Substitutions in a minibinder against a GIY-YIG domain protein

The surface this binder covers is a helical stretch rich in lysine and arginine, interrupted by a tyrosine and a proline in a short loop, with a tryptophan just beyond. It belongs to the target, a GIY-YIG domain-containing protein from Alphaproteobacteria.

Target sequence: MSRRFPFIAVYMMSSRPGGPLYTGVTADLNRRIYEHQSGLADGFTRKYNCKMLVWYEMHDLMGAAIQREKRIKKYPRRWKVNLIEAMNPEWRDLSETLWHN

The starting minibinder, 64 residues long: PIIKTVTNPAQLDAFRLEQELVVESSELIFSKDGVDIWFNKAKNGKKYYYVSNGDGTLTVIVEN

Predicted starting complex, target first:
């Protein structure tokens, strides 16, 4: 049986390992990542061409995700990098593992 | 003003609990050369700033 859930998440995008970071929140991470990756041909995320999903954190409630995103977006870059490297030290594009989520 | 520099999210969270800072609104008021300044209003009416320092620390300034 196919699983279909809302995929509520806080996430970070980048263009390359150690690159510029975009922080976002979404009720459907798979759809949102597809939009980011598709939108680079029409413009970008934006200024910095960020198509790689480098970090995410699942949430059960959109309200909690929104508050978490507000906190993370204001972190110094080093703290954001620490979050990324704790789960994704090689800065791989995690969207490659999200296809069925 | 109350001024605190923290080096990680856990220290920031402890300080926010101590000062009862539950964010209501925020605005990025300065961003240059790796330094960001956010102006925040808490639900309890306190006004406070985050200064993201270039050395990986965050300074919180809570107005009197």
């Amino acid at each position: 049986m196919s699983r279909r859930f809302p995929f509520i998440a806080v996430y970070m995008m980048s263009s390359r390992p150690g690159g510029p970071l975009y922080t976002g929140v979404t009720a459907d991470l798979n759809r949102r990542i597809y939009e980011h990756q598709s939108g680079l041909a029409d413009g970008f995320t934006r200024k910095y061409n960020c198509k790689m999903l480098v970090w995410y954190e699942m949430h059960d409630l959109m309200g909690a995700a929104i508050q978490r995103e507000k906190r993370i977006k204001k972190y110094p870059r080093r703290w954001k990098v620490n979050l990324i490297e704790a789960m994704n030290p090689e800065w791989r594009d995690l969207s490659e593992t999200l296809w069925h989520n | 003003p109350i001024i605190k520099t923290v080096t990680n999210p856990a220290q920031l969270d402890a300080f926010r609990l101590e000062q009862e800072l539950v964010v209501e609104s925020s605005e990025l008021i300065f961003s240059k050369d790796g330094v960001d300044i956010w102006f925040n209003k808490a639900k309890n009416g306190k006004k406070y700033y985050y200064v993201s320092n270039g050395d990986g620390t965050l300074t919180v300034i809570v107005e009197n």

All structures and binding effects here are computed, not measured.

In the starting model, the binder's Val6, Pro9, Leu12 and Leu58 gather around the target's Trp79, while its Ser26, Trp38, Asn40 and Tyr50 meet the target's Lys74. Each mutant is made from the best design so far, called the baseline, and compared with it.

The binder's Tyr50, on strand 4, rests against the target's Lys74. Could Tyr50Ile boost the predicted affinity?

Result: No, it likely reduces binding sharply, and the baseline stays. The mutant has no reliable placement on the target. In this sequence, the aromatic ring may supply support that the smaller isoleucine cannot.

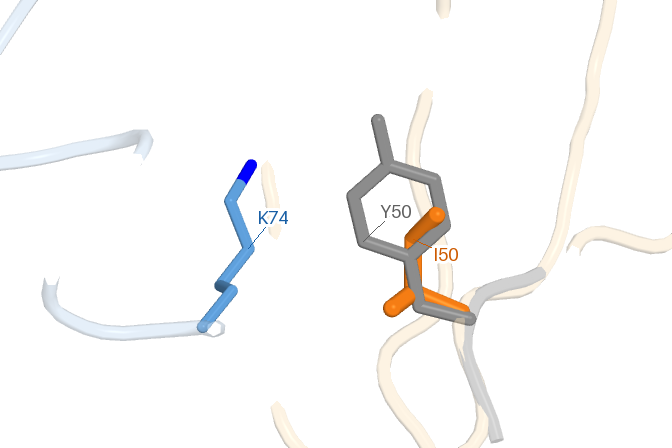
Tyr50Ile laid onto the baseline's pose, with the old side chain in gray, the new one in orange and the target's Lys74 in blue. Dashes in these pictures mark polar contacts in a single prediction; the text counts only contacts that most of the models share.

Asn8, in a binder loop, only grazes the target's Trp79. Is Asn8His likely to hurt the interaction?

Result: Yes, it is predicted to hurt badly, and no convincing complex forms. So faint a contact hardly explains the loss. Asparagine often caps the start of a helix, and it may do so here for helix 1.

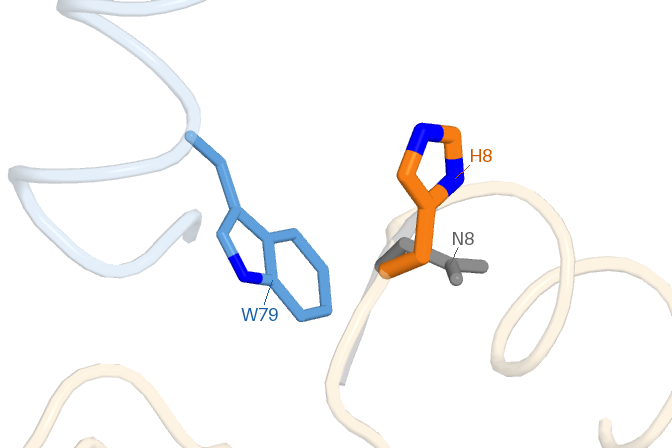
Asn8His overlaid on the baseline's pose, beside the target's Trp79.

Arg16, in the binder's helix 1, lies close to another positive charge, the target's Arg71. Should Arg16Pro bind more tightly or more loosely than the baseline?

Result: Far more loosely, by prediction, with no dependable binding position. Proline removes the like charge, but it also lacks the backbone hydrogen that a helix needs, and the likely distortion could outweigh any relief.

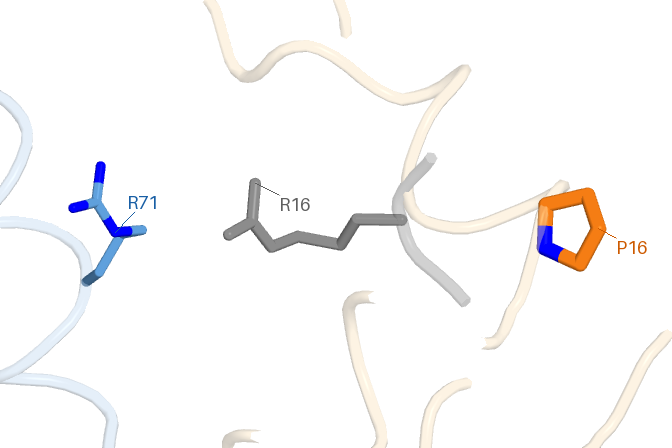
Arg16Pro laid onto the baseline's pose, with the target's Arg71.

The binder's Trp38, on strand 3, lies against the target's Lys73 and Lys74. Is Trp38Gln predicted to be a stronger binder than the baseline?

Result: No, it is predicted to be much weaker, and its placement is uncertain. A broad ring can cover the hydrocarbon stems of lysines, which a slim, polar glutamine probably does poorly.

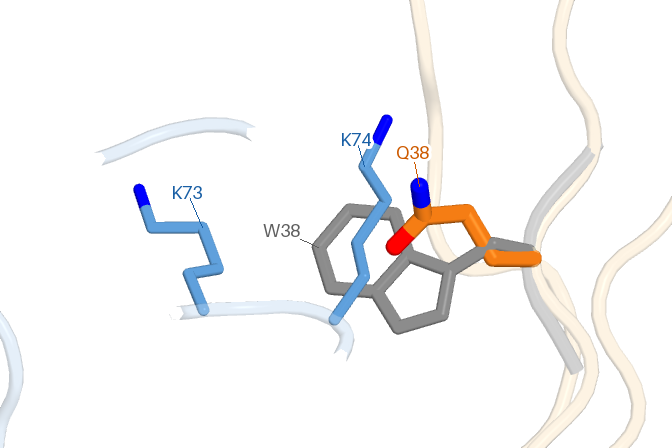
Trp38Gln overlaid on the baseline's pose, with the target's Lys73 and Lys74.

Thr7, in a binder loop, hydrogen bonds through its backbone to the target's Trp79. Could Thr7Ile improve the computed affinity?

Result: No, binding likely falls steeply, and the model finds no clear arrangement. Isoleucine has the same backbone atoms, so the cause may be indirect: threonine's hydroxyl could help hold the loop in shape.

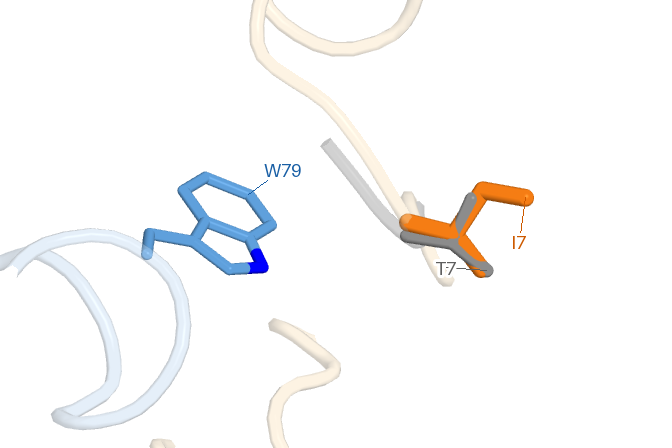
Thr7Ile laid onto the baseline's pose, beside the target's Trp79.

The binder's Asn53, on strand 4, has no consistent contact with the target. Is Asn53Arg likely to harm the interaction?

Result: No, it is predicted to help, and Asn53Arg is carried forward in the new baseline. The arginine only brushes the target's Pro76. That does not explain the gain, which comes despite adding positive charge near a positive surface.

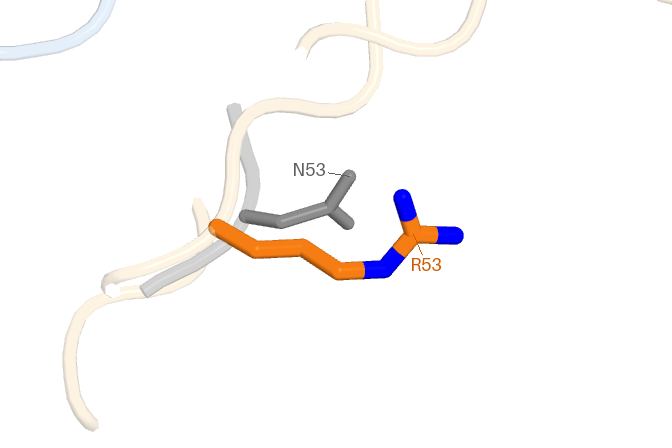
Asn53Arg, with no target residue close enough to be drawn.

Leu12, in the binder's helix 1, sits against the target's Trp79. Is Leu12Phe expected to bind more tightly or more loosely than the baseline?

Result: Neither; it is predicted to bind about as well, so leucine stays. Phenylalanine touches the target's Tyr75 as well as Trp79. Either hydrophobic side chain seems to cover this spot adequately.

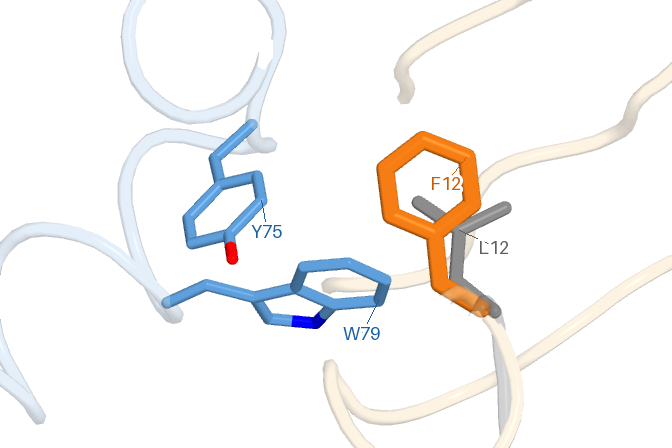
Leu12Phe with the target's Tyr75 and Trp79.

Back in the loop before helix 1, the binder's Asn8 makes glancing contact with the target's Trp79. Does Asn8Phe make a stronger predicted binder?

Result: No, a far weaker one in the calculation, with no trustworthy complex. Both histidine and phenylalanine fare badly here, suggesting that the loop depends on asparagine's small size or hydrogen bonding.

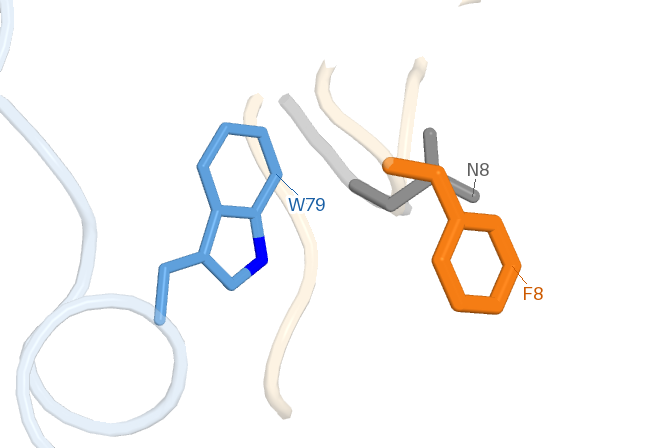
Asn8Phe overlaid on the baseline's pose, beside the target's Trp79.

Asp13, in the binder's helix 1, is just within reach of the target's Arg71. Could Asp13Leu raise the predicted affinity?

Result: No, it likely lowers it greatly, and the binder no longer settles clearly on the target. Opposite charges attract without close packing, so the aspartate may matter more than its light contact implies.

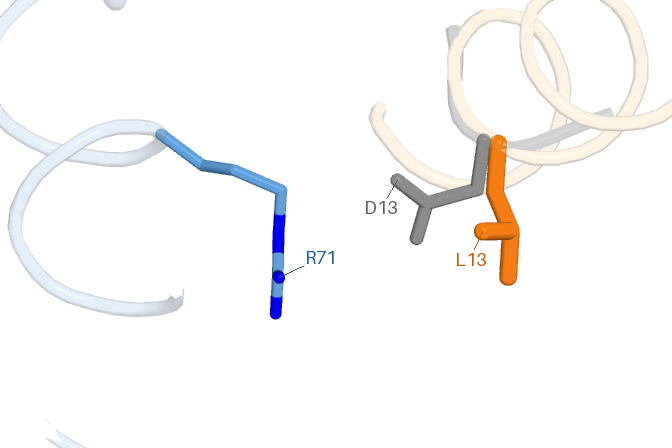
Asp13Leu laid onto the baseline's pose, with the target's Arg71.

The binder's Pro9, in helix 1, nestles against the target's Tyr75 and Trp79. Is Pro9Gly likely to hurt the interaction?

Result: Yes, the predicted damage is large, and the bound position becomes doubtful. Proline offers aromatic neighbors a compact ring and stiffens the backbone. Glycine probably gives up both advantages.

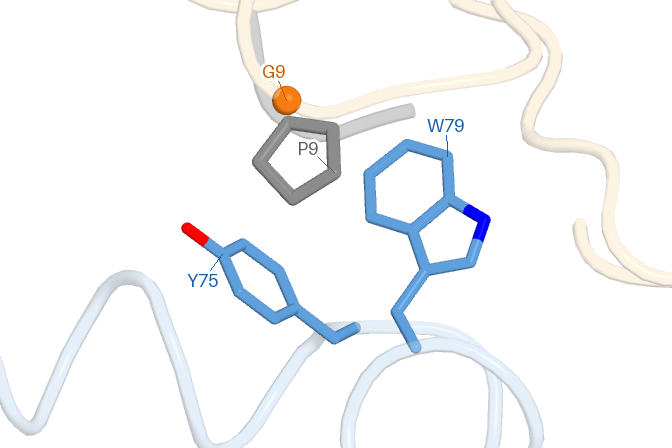
Pro9Gly overlaid on the baseline's pose, with the target's Tyr75 and Trp79.

Leu58, on the binder's strand 5, presses against the target's Pro76 and Trp79. Should Leu58Met tighten or loosen the modelled binding?

Result: Neither; predicted binding is about the same, and leucine is kept. Methionine meets the same partners, so it appears to do the same hydrophobic job. Elsewhere, the binder's Ser52 gains a hydrogen bond to the backbone of the target's Lys74, without a clear net benefit.

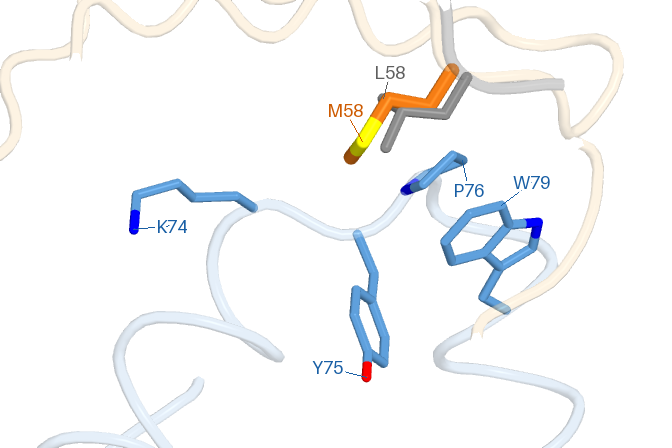
Leu58Met with the target's Lys74, Tyr75, Pro76 and Trp79.

Asp55, in a binder loop, uses its backbone to hydrogen bond to the target's Arg78. Is Asp55Gln expected to be a stronger binder than the baseline?

Result: No, it is expected to be much weaker, and it cannot be placed with confidence. Glutamine could in principle make the same backbone bond, which points to the lost negative charge or an altered loop shape.

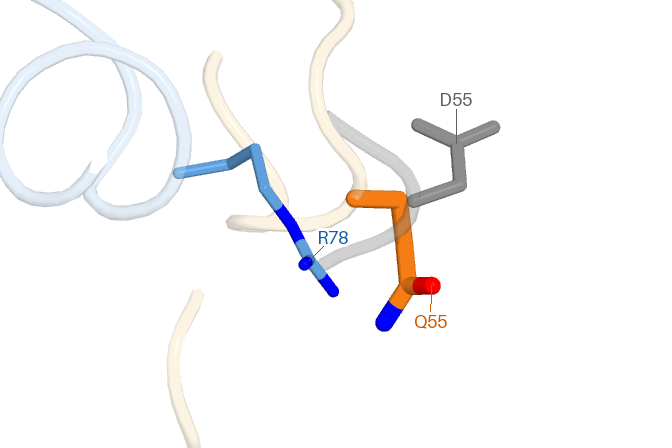
Asp55Gln with the target's Arg78.

The binder's Asp13 lightly touches the target's Arg71, and asparagine is its uncharged counterpart. Could Asp13Asn boost the computed affinity?

Result: No, binding likely drops a long way, with no reliable complex. Asparagine keeps nearly the same shape and still suffers, as leucine does, which strengthens the inference that the charge matters here.

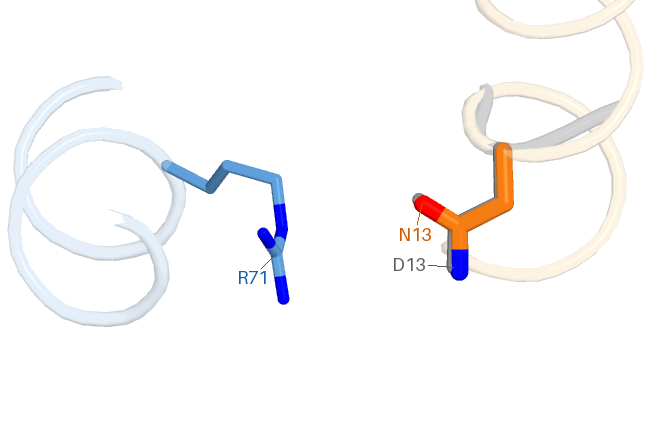
Asp13Asn laid onto the baseline's pose, with the target's Arg71.

Gly54, in a binder loop, skims the target's Arg78. Is Gly54Asp likely to weaken the interaction?

Result: No, it is predicted to strengthen it, and Gly54Asp joins Asn53Arg in the baseline. The aspartate makes only light contact with the target's Arg77 and Arg78. General attraction to these arginines is a plausible reason, though no firm salt bridge appears.

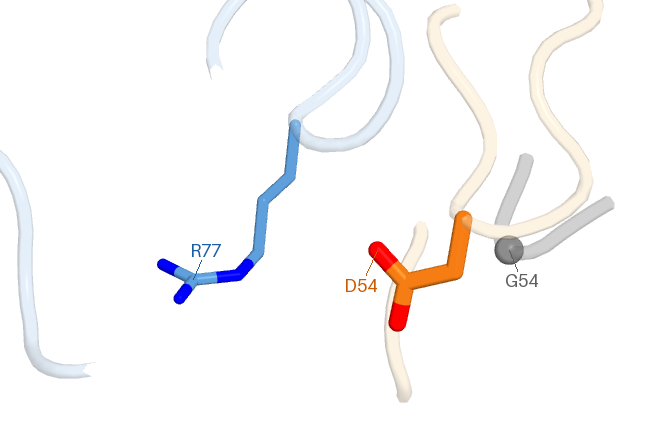
Gly54Asp with the target's Arg77.

The binder's Tyr50 still lies against the target's Lys74. With Arg53 and Asp54 now in the binder, should Tyr50Ile bind more tightly or more loosely than the baseline?

Result: More tightly, by prediction, and this mutant becomes the baseline. Isoleucine keeps the contact with Lys74. The binder's Ser52 gains hydrogen bonds to the target's backbone at Lys74 and Tyr75, while the backbone of the binder's Glu24 loses its bond to the target's Lys70.

The same substitution fares very badly in the starting design, so its effect depends on one or both of the changes at positions 53 and 54. Perhaps they steady the complex enough for the ring to be spared, letting strand 4 settle closer to the target.

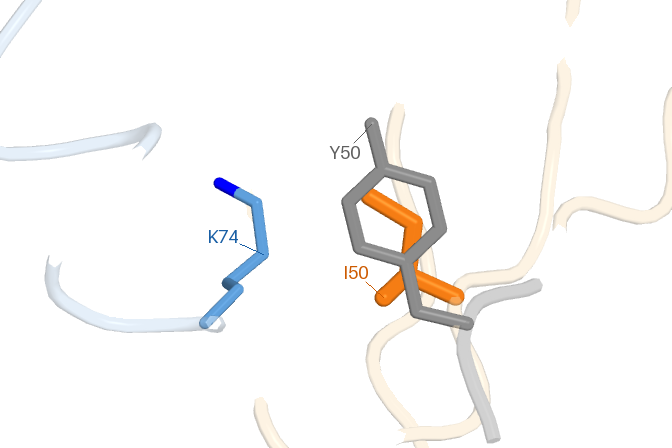
Tyr50Ile with the target's Lys74.

The binder's Pro9 tucks against the target's Tyr75 and Trp79. Is Pro9Phe a stronger predicted binder than the baseline?

Result: No, it is computed to be far weaker. Phenylalanine contacts the target's Lys74, Tyr75, Pro76 and Trp79, but the binder sits differently. Together with the glycine mutant, this suggests that the original fit relies on proline's size and rigidity.

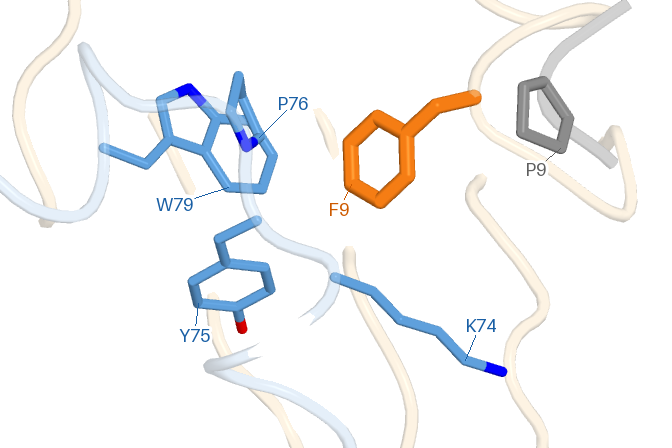
Pro9Phe, with the old binder laid onto the new pose, and the target's Lys74, Tyr75, Pro76 and Trp79.

Lys43, in a binder loop, has a marginal contact with the target's Gln67. Could Lys43Gly lift the predicted affinity?

Result: No, binding likely stays level, and lysine remains. Glycine makes no lasting contact with the target, so this side chain probably contributes little.

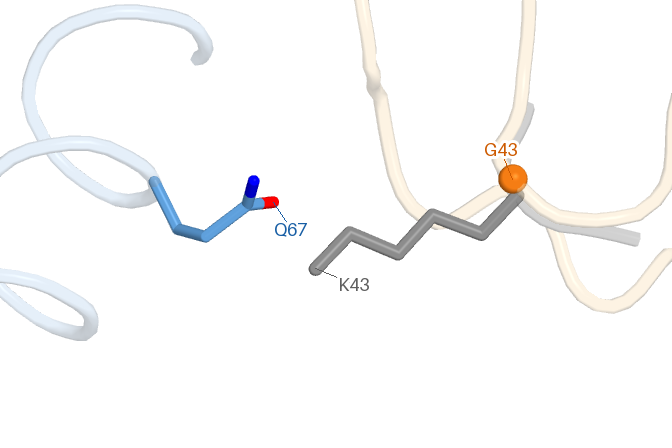
Lys43Gly with the target's Gln67.

The best design carries Tyr50Ile, Asn53Arg and Gly54Asp. It is predicted to bind far better than the start, and its interface is modelled with confidence.

Final sequence: PIIKTVTNPAQLDAFRLEQELVVESSELIFSKDGVDIWFNKAKNGKKYYIVSRDDGTLTVIVEN

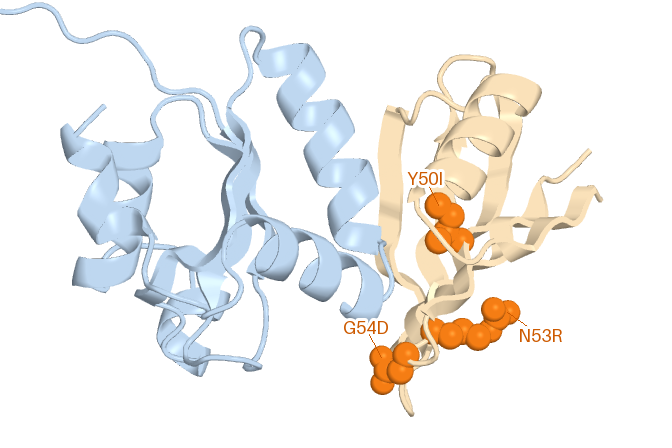
The whole final complex, with the target in pale blue, the binder in pale orange and the side chains that differ from the start as orange spheres.

For this target, the predictions favor a hydrophobic cradle around its Trp79, built from the binder's Val6, Pro9, Leu12 and Leu58, with backbone hydrogen bonds from Thr7 and Gly56. Position 9 prefers proline, whereas 12 also accepts phenylalanine and 58 methionine.

Around the target's Lys74, they favor the broad ring of the binder's Trp38, packing from Asn40, and hydrogen bonds from the small polar Ser26 and Ser52. Isoleucine is preferred at binder position 50 once Arg53 and Asp54 are present. Near the target's arginines, aspartate is favored at binder positions 13, 54 and 55.

The predictions argue against neutralizing those aspartates, putting proline at binder position 16, or placing isoleucine at 7 or an aromatic ring at 8. Several of these residues scarcely touch the target, so a light contact is no assurance that a position is free to change.